Student: The target is divalent-cation tolerance protein CutA from unclassified Candidatus Pelagibacter.

Target sequence: MSNHVILYITCKNNKEAILISDKLISSKLIACANIIKNVTSIFRWKKKLNKNKEVILLAKTAQKNVKRIEKTVKKLHSYNIPCILFLEIKYGNKEFLKWITTNT

Starting nanobody, numbered sequentially: DVQLVESGGGLVQPGGSLRLSCAASGRTLSSRSVGWFRQAPGKAREFVVAIRWNGTTVDAVSLEGRFTISRDNAKNTVYLQINSLRPEDTAVYYCASQRVQPHTTLTDEDQMDYWGQGTLVTVSS

This is the structural model for those sequences.
Amino acid sequence: MSNHVILYITCKNNKEAILISDKLISSKLIACANIIKNVTSIFRWKKKLNKNKEVILLAKTAQKNVKRIEKTVKKLHSYNIPCILFLEIKYGNKEFLKWITTNT
Amino acid sequence: DVQLVESGGGLVQPGGSLRLSCAASGRTLSSRSVGWFRQAPGKAREFVVAIRWNGTTVDAVSLEGRFTISRDNAKNTVYLQINSLRPEDTAVYYCASQRVQPHTTLTDEDQMDYWGQGTLVTVSS
Repeated sequence: MSNHVILYITCKNNKEAILISDKLISSKLIACANIIKNVTSIFRWKKKLNKNKEVILLAKTAQKNVKRIEKTVKKLHSYNIPCILFLEIKYGNKEFLKWITTNT
Repeated sequence: DVQLVESGGGLVQPGGSLRLSCAASGRTLSSRSVGWFRQAPGKAREFVVAIRWNGTTVDAVSLEGRFTISRDNAKNTVYLQINSLRPEDTAVYYCASQRVQPHTTLTDEDQMDYWGQGTLVTVSS
């Protein structure tokens, strides 16, 4: 069982990623965020190959926060079906994991 | 496919409340996302609030929760409750709907399929 997770969100642009990050940090729902710009997203939709420019928001948080994070992000996210994924951290630097706990 | 008709606009006093309706005919709204937009005189149309097909909502942050959207699928209607009305809320209010698709946004007017004709809300002293 993991007490820590990585939050993975795709956003339409940098402004949305910053808005979500700011809200989650100020609510103590995530410890920190990384924003990766200029992402090309490729997907198939109804017989067509589609490509979009997106931004990836990565954040570190505690497992206990996942339900509140999902609820909060859905209120801010502009997509109909937002990509909000939680990836279990099975192992990591123990001092950094403790820092995540202390700051959430 | 879907025809949308807004109603409930009118003249109201500052601090008052108003409930707008967006009634749909043709196809049902139950599988669609529906949003409210507004256009003040001389300004671009802006996003107000939207409700997803599953009932979750997205609000424009600048409107501070004064705008509440709800849906009644049995009546094929979406409502906008506007509280604590201010003169700057004076605008034509439009409802719009869209199919639910990955990577489409609720907040961008360019991605809406169908629009109502709008209902005027005037807030005066």

Tutor: All structures and binding outcomes here are predictions from modelling, not measurements.

Student: The first candidate is W53F+T104P+T105P. Binder W53 has no steady contact, T104 hydrogen-bonds to target N80, partly backbone to backbone, and T105 rests on target S78 and Y79. True or false: predicted binding changes very little.

Tutor: False; it deteriorates sharply, with no reliable pose. Proline lacks a backbone NH, so T104P may disrupt the pairing with N80, though no edit is tested alone.

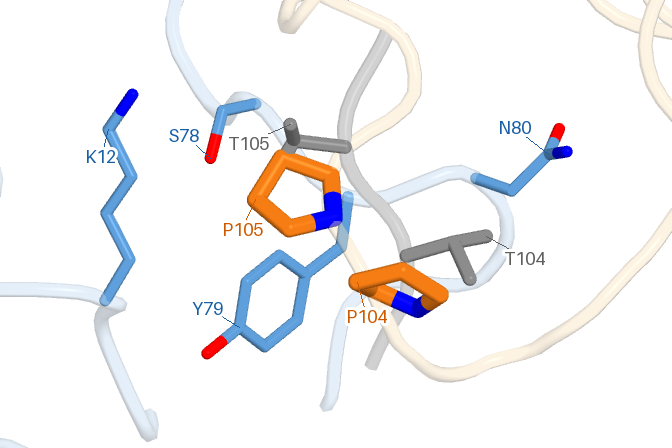
T104P and T105P near target K12, S78, Y79 and N80, with old side chains gray, new ones orange and target residues blue. These views use one predicted model apiece and draw its polar contacts as dashes; the text follows the consensus of the predictions, so the two can differ.

Student: Would you expect S33R+T57I to destabilise the starting complex? S33 hydrogen-bonds to target N80, while T57 grazes target K74 and K75.

Tutor: Yes, it is likely much less stable, and the model cannot place the binder. Arginine may be too large for serine's spot.

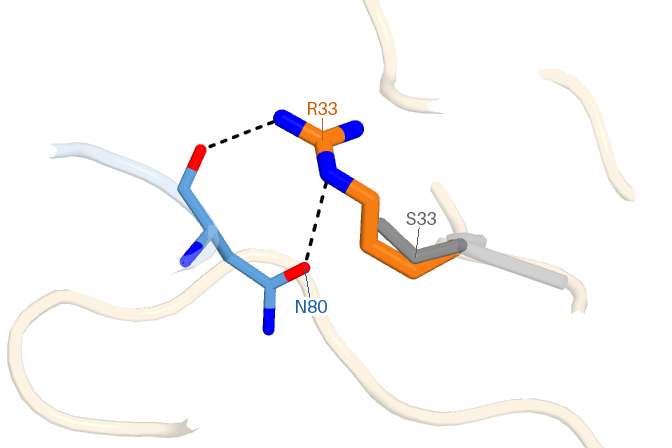
S33R beside target N80.

Student: Is predicted binding lower or higher after R52N+H103V? R52 hydrogen-bonds to the target backbone at K74, H77, Y79 and N80, and H103 leans on target F43.

Tutor: Far lower, with no convincing pose. Asparagine probably cannot span the carbonyls that arginine reaches, although H103V may contribute.

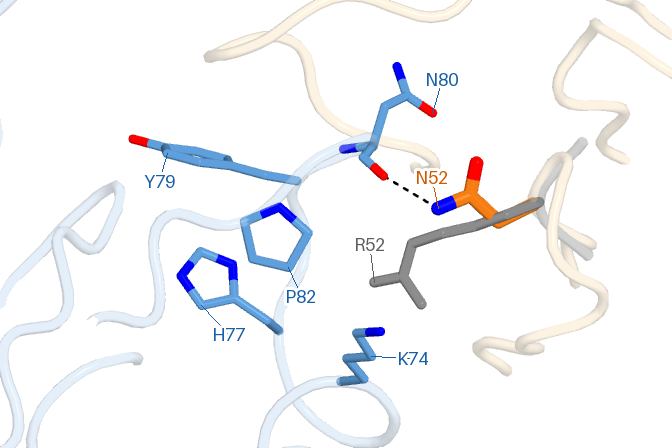
R52N near target K74, H77, Y79, N80 and P82.

Student: In CDR3, V100 contacts target N80 and I81, P102 brushes I81, and H103 lies on target F43. True or false: V100P+P102Y+H103G leaves predicted binding much the same.

Tutor: False; it improves, making this the current lead. Y102 hydrogen-bonds to target T10 and E54 and packs against F43 and Y79, P100 keeps I81, and G103 contacts little. Tyrosine's ring and hydroxyl plausibly outweigh binder D108's lost salt bridge to target K12, but the edits share the credit.

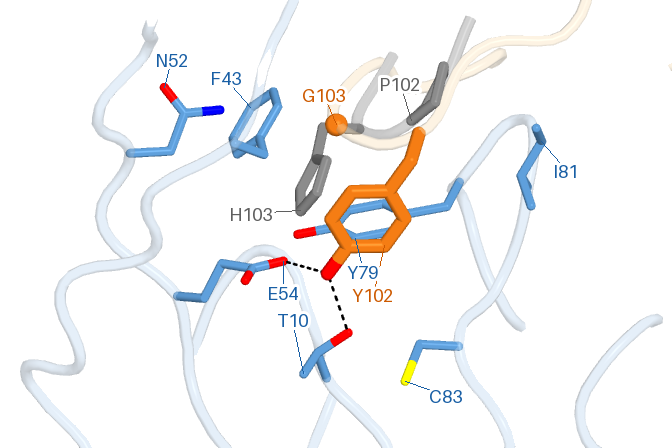
P102Y and H103G near target T10, F43, E54 and Y79.

Student: Would you expect T57Q+P100V+Q101L to destabilise the current lead's complex? T57 skims target K74 and K75, P100 touches target I81, and Q101 lies against target W45.

Tutor: Yes, it is likely destabilised. The new residues keep similar contacts, and V100 regains N80, so the cause is unclear. Proline may have helped hold the loop's shape.

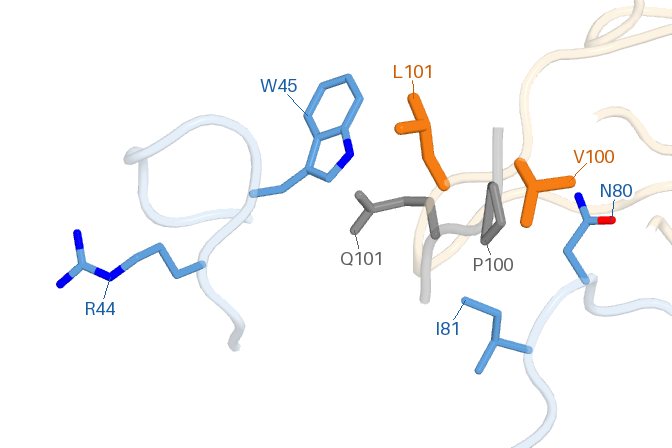
P100V and Q101L near target R44, W45, N80 and I81.

Student: Is predicted binding lower or higher after S33I+V58T+Y102R? S33 bonds to target N80, V58 touches target K75 and L76, and Y102 sits among target T10, F43, E54 and Y79.

Tutor: Much lower, without a dependable pose. Isoleucine may crowd N80, and arginine may fit tyrosine's aromatic surroundings poorly.

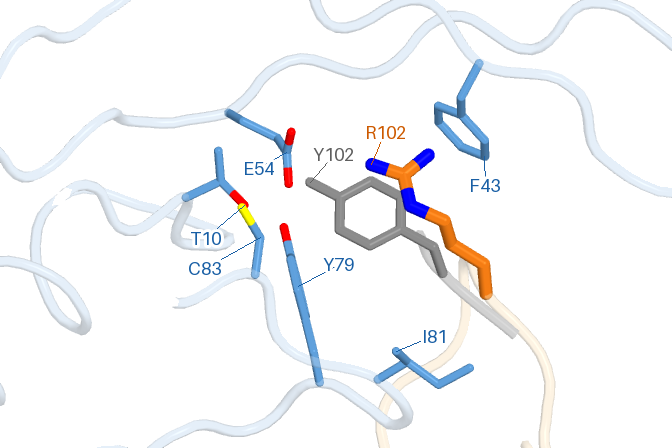
Y102R near target T10, F43, E54 and Y79.

Student: In CDR2, N54 hardly reaches target K74, and V58 sits on target K75 and L76. True or false: N54D+V58L makes little difference to predicted binding.

Tutor: False; it improves, and this becomes the current lead. D54 forms a salt bridge with K74, while L58 packs against target L76 and S78. Complementary charge and a longer hydrophobic side chain could both help.

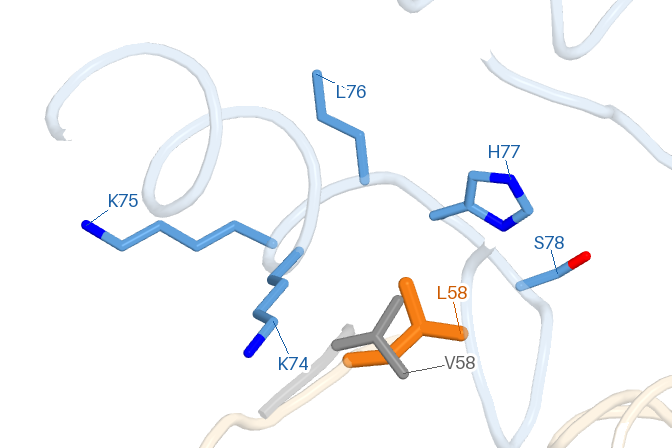
V58L beside target residues K74 through S78.

Student: Would you expect L58Q+Y102F+G103F to destabilise the complex? L58 covers target L76 and S78, Y102 bonds to target T10 and E54, and G103 grazes target F43 and N52.

Tutor: Yes, it is likely destabilised. F103 gains packing on target F43 and W45, and Q58 shifts to K75 and L76. But F102, lacking the hydroxyl, loses tyrosine's hydrogen bonds and settles on target I81, suggesting that a ring alone is insufficient.

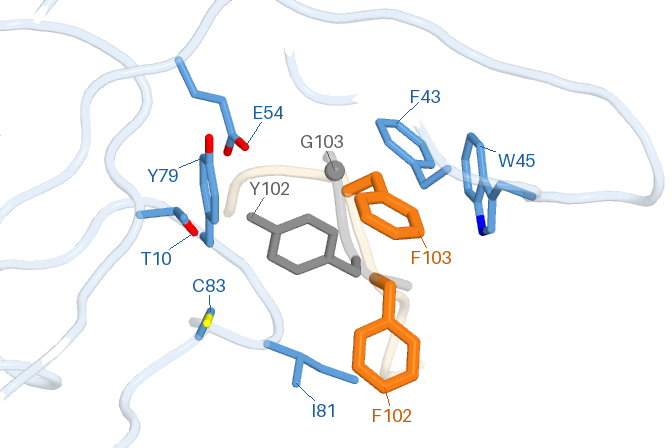
Y102F and G103F near target T10, F43, W45, E54 and I81.

Student: Is predicted binding lower or higher after R52G+Y102P+L106D? R52 grips the target backbone, Y102 bonds to target T10 and E54, and L106 pairs backbones with target S78 while touching N80.

Tutor: Far lower, and no credible pose emerges. Removing the arginine and tyrosine while putting charge at a packing position probably costs too much at once.

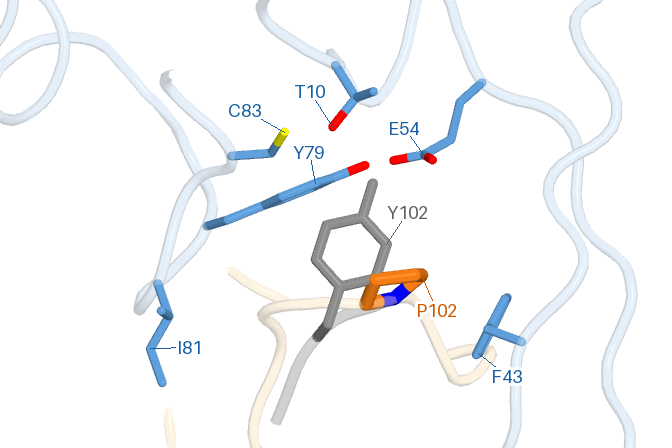
Y102P near target T10, F43, E54 and Y79.

Student: D54 has its salt bridge to target K74, and L106 meets target S78 and N80. True or false: D54Y+L106V barely alters predicted binding.

Tutor: False; it deteriorates greatly. Y54 merely rests on K74, and although V106 keeps leucine's contacts, binder R52 and R99 lose hydrogen bonds to N80. Losing the charge pair may matter, but probably not alone, since earlier leads manage with neutral N54.

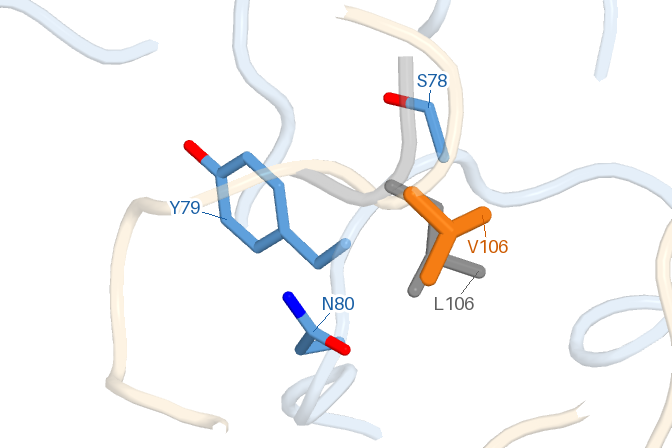
L106V near target S78, Y79 and N80.

Student: Would you expect T56Q+L58M to destabilise the complex? T56 touches target K74, and L58 touches target L76 and S78.

Tutor: Yes, it is likely less stable. Q56 keeps K74 and M58 spreads across target K75 through S78, yet binder Y102 loses its hydrogen bonds. Longer side chains here may nudge the binder out of position.

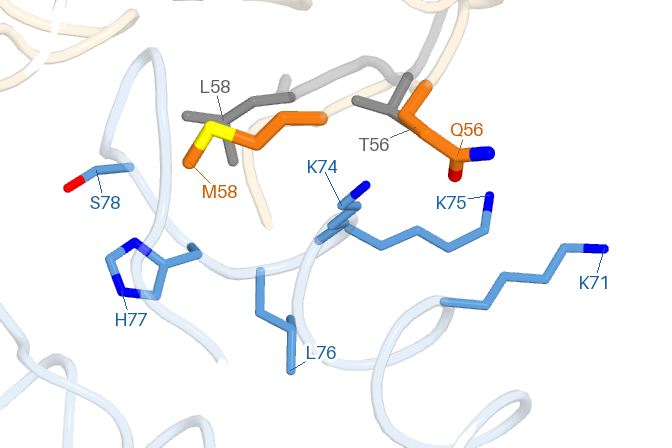
T56Q and L58M near target K71 and K74 through S78.

Student: Is predicted binding lower or higher after T56S+R99E+D108E? T56 lies on target K74, R99's backbone bonds to target N80, and D108 now has no steady partner.

Tutor: Higher, so this is the current lead. S56 and E99 keep those contacts, and E108 remains unpartnered. Binder Q101 gains hydrogen bonds to the backbone of target R44 and I81, and binder Q111 meets target W45. R99 lies near target K46 in the starting design, so reversing its charge may relieve repulsion, though that edit is not isolated.

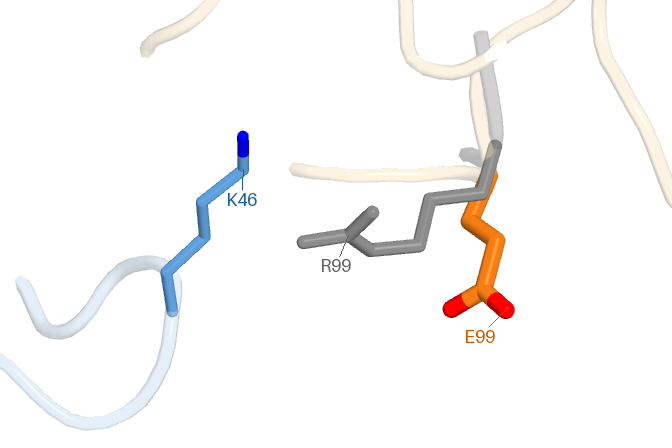
R99E near target K46.

Student: Q98 bonds to target N80, Q101 engages target R44, W45 and I81, and T104 touches W45 and pairs backbones with N80. True or false: Q98T+Q101E+T104M changes predicted binding very little.

Tutor: False; it deteriorates. M104 keeps the backbone pairing, but T98 scarcely reaches N80 and E101 retains only W45. Threonine seems too short, and glutamate lacks glutamine's side-chain hydrogen-bond donor.

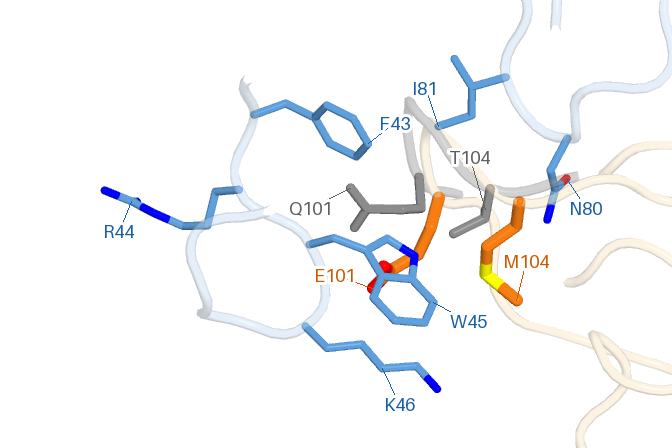
Q101E and T104M near target R44, W45, N80 and I81.

Student: Would you expect E99M+Y102N+T104I to destabilise the complex? E99 and T104 bond to target N80 through their backbones, and Y102 contacts target T10, F43, E54 and Y79.

Tutor: Yes, it is likely destabilised. M99 and I104 preserve the backbone bonds, but N102 trades tyrosine's contacts for a bond to target I81's backbone. That trade, and perhaps the lost charge at 99, could explain it.

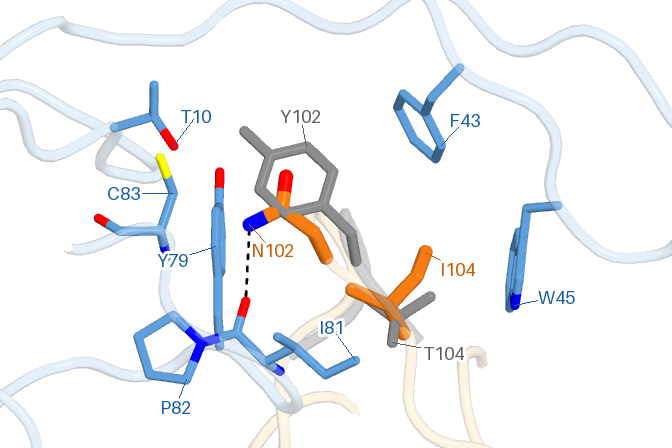
Y102N and T104I near target T10, F43, W45, Y79 and I81.

Student: Is predicted binding lower or higher after Q101Y+L106Y? Q101 meets target R44, W45 and I81, and L106 meets target S78 and N80.

Tutor: Much lower, with no trustworthy pose. One or both rings may be too bulky where CDR3 runs close to the target backbone.

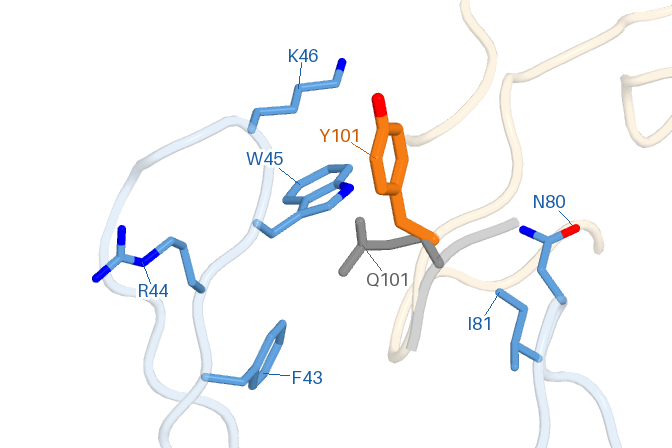
Q101Y near target R44, W45, N80 and I81.

Student: Q98 bonds to target N80, Q101 contacts target R44, W45 and I81, and T105 rests on target S78 and Y79. True or false: Q98I+Q101G+T105P hardly affects predicted binding.

Tutor: False; it deteriorates. I98 loses the hydrogen bond and G101 keeps only its backbone pairing with I81, so both glutamines probably contribute. P105 packs against target K12 and Y79, suggesting that this proline alone does not explain the first candidate's collapse.

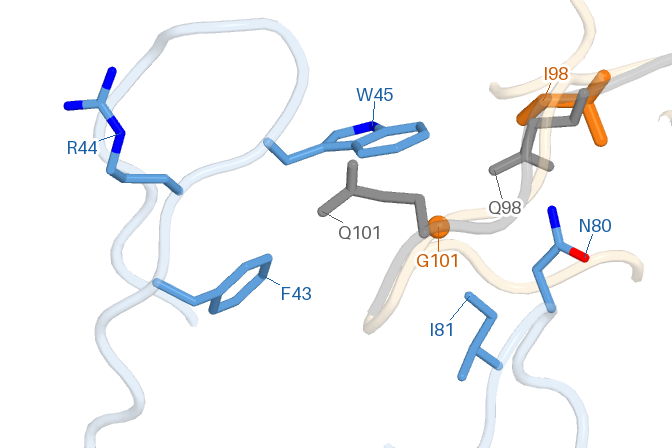
Q98I and Q101G near target R44, W45, N80 and I81.

Student: Which design is best overall?

Tutor: The current lead, carrying N54D+T56S+V58L+R99E+V100P+P102Y+H103G+D108E. Its predicted binding is far better than the start's, with moderate confidence in the interface.

Final sequence: DVQLVESGGGLVQPGGSLRLSCAASGRTLSSRSVGWFRQAPGKAREFVVAIRWDGSTLDAVSLEGRFTISRDNAKNTVYLQINSLRPEDTAVYYCASQEPQYGTTLTEEDQMDYWGQGTLVTVSS

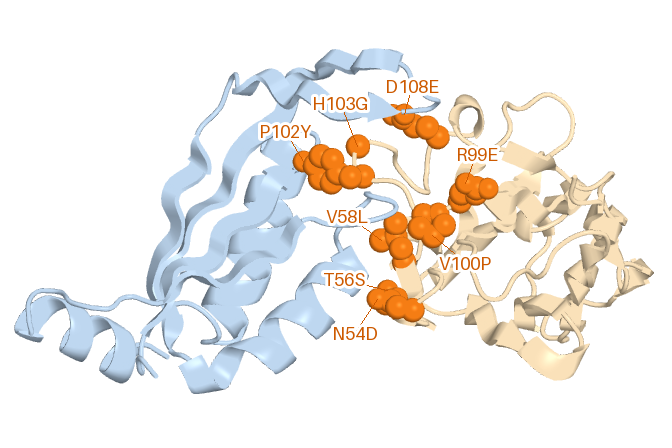
The whole final complex, with the target pale blue, the binder pale orange and changed side chains as orange spheres.

Student: What does this target want from a binder?

Tutor: The predictions favor hydrogen bonds around target N80, from a small S33, the long R52 and Q98, and the CDR3 backbone at 99, 104 and 106. They favor tyrosine at 102, with its ring against target F43 and Y79 and its hydroxyl toward T10 and E54, and glutamine at 101 against target R44 and W45. Aspartate at 54 suits target K74, leucine at 58 suits target L76, and proline at 100 and glutamate at 99 may help.

They disfavor shortening R52, replacing Y102, bulk at 33, long side chains at 56, proline at 104 and swapping out Q101 or L106. Because the edits come in groups, each single-position preference remains an inference.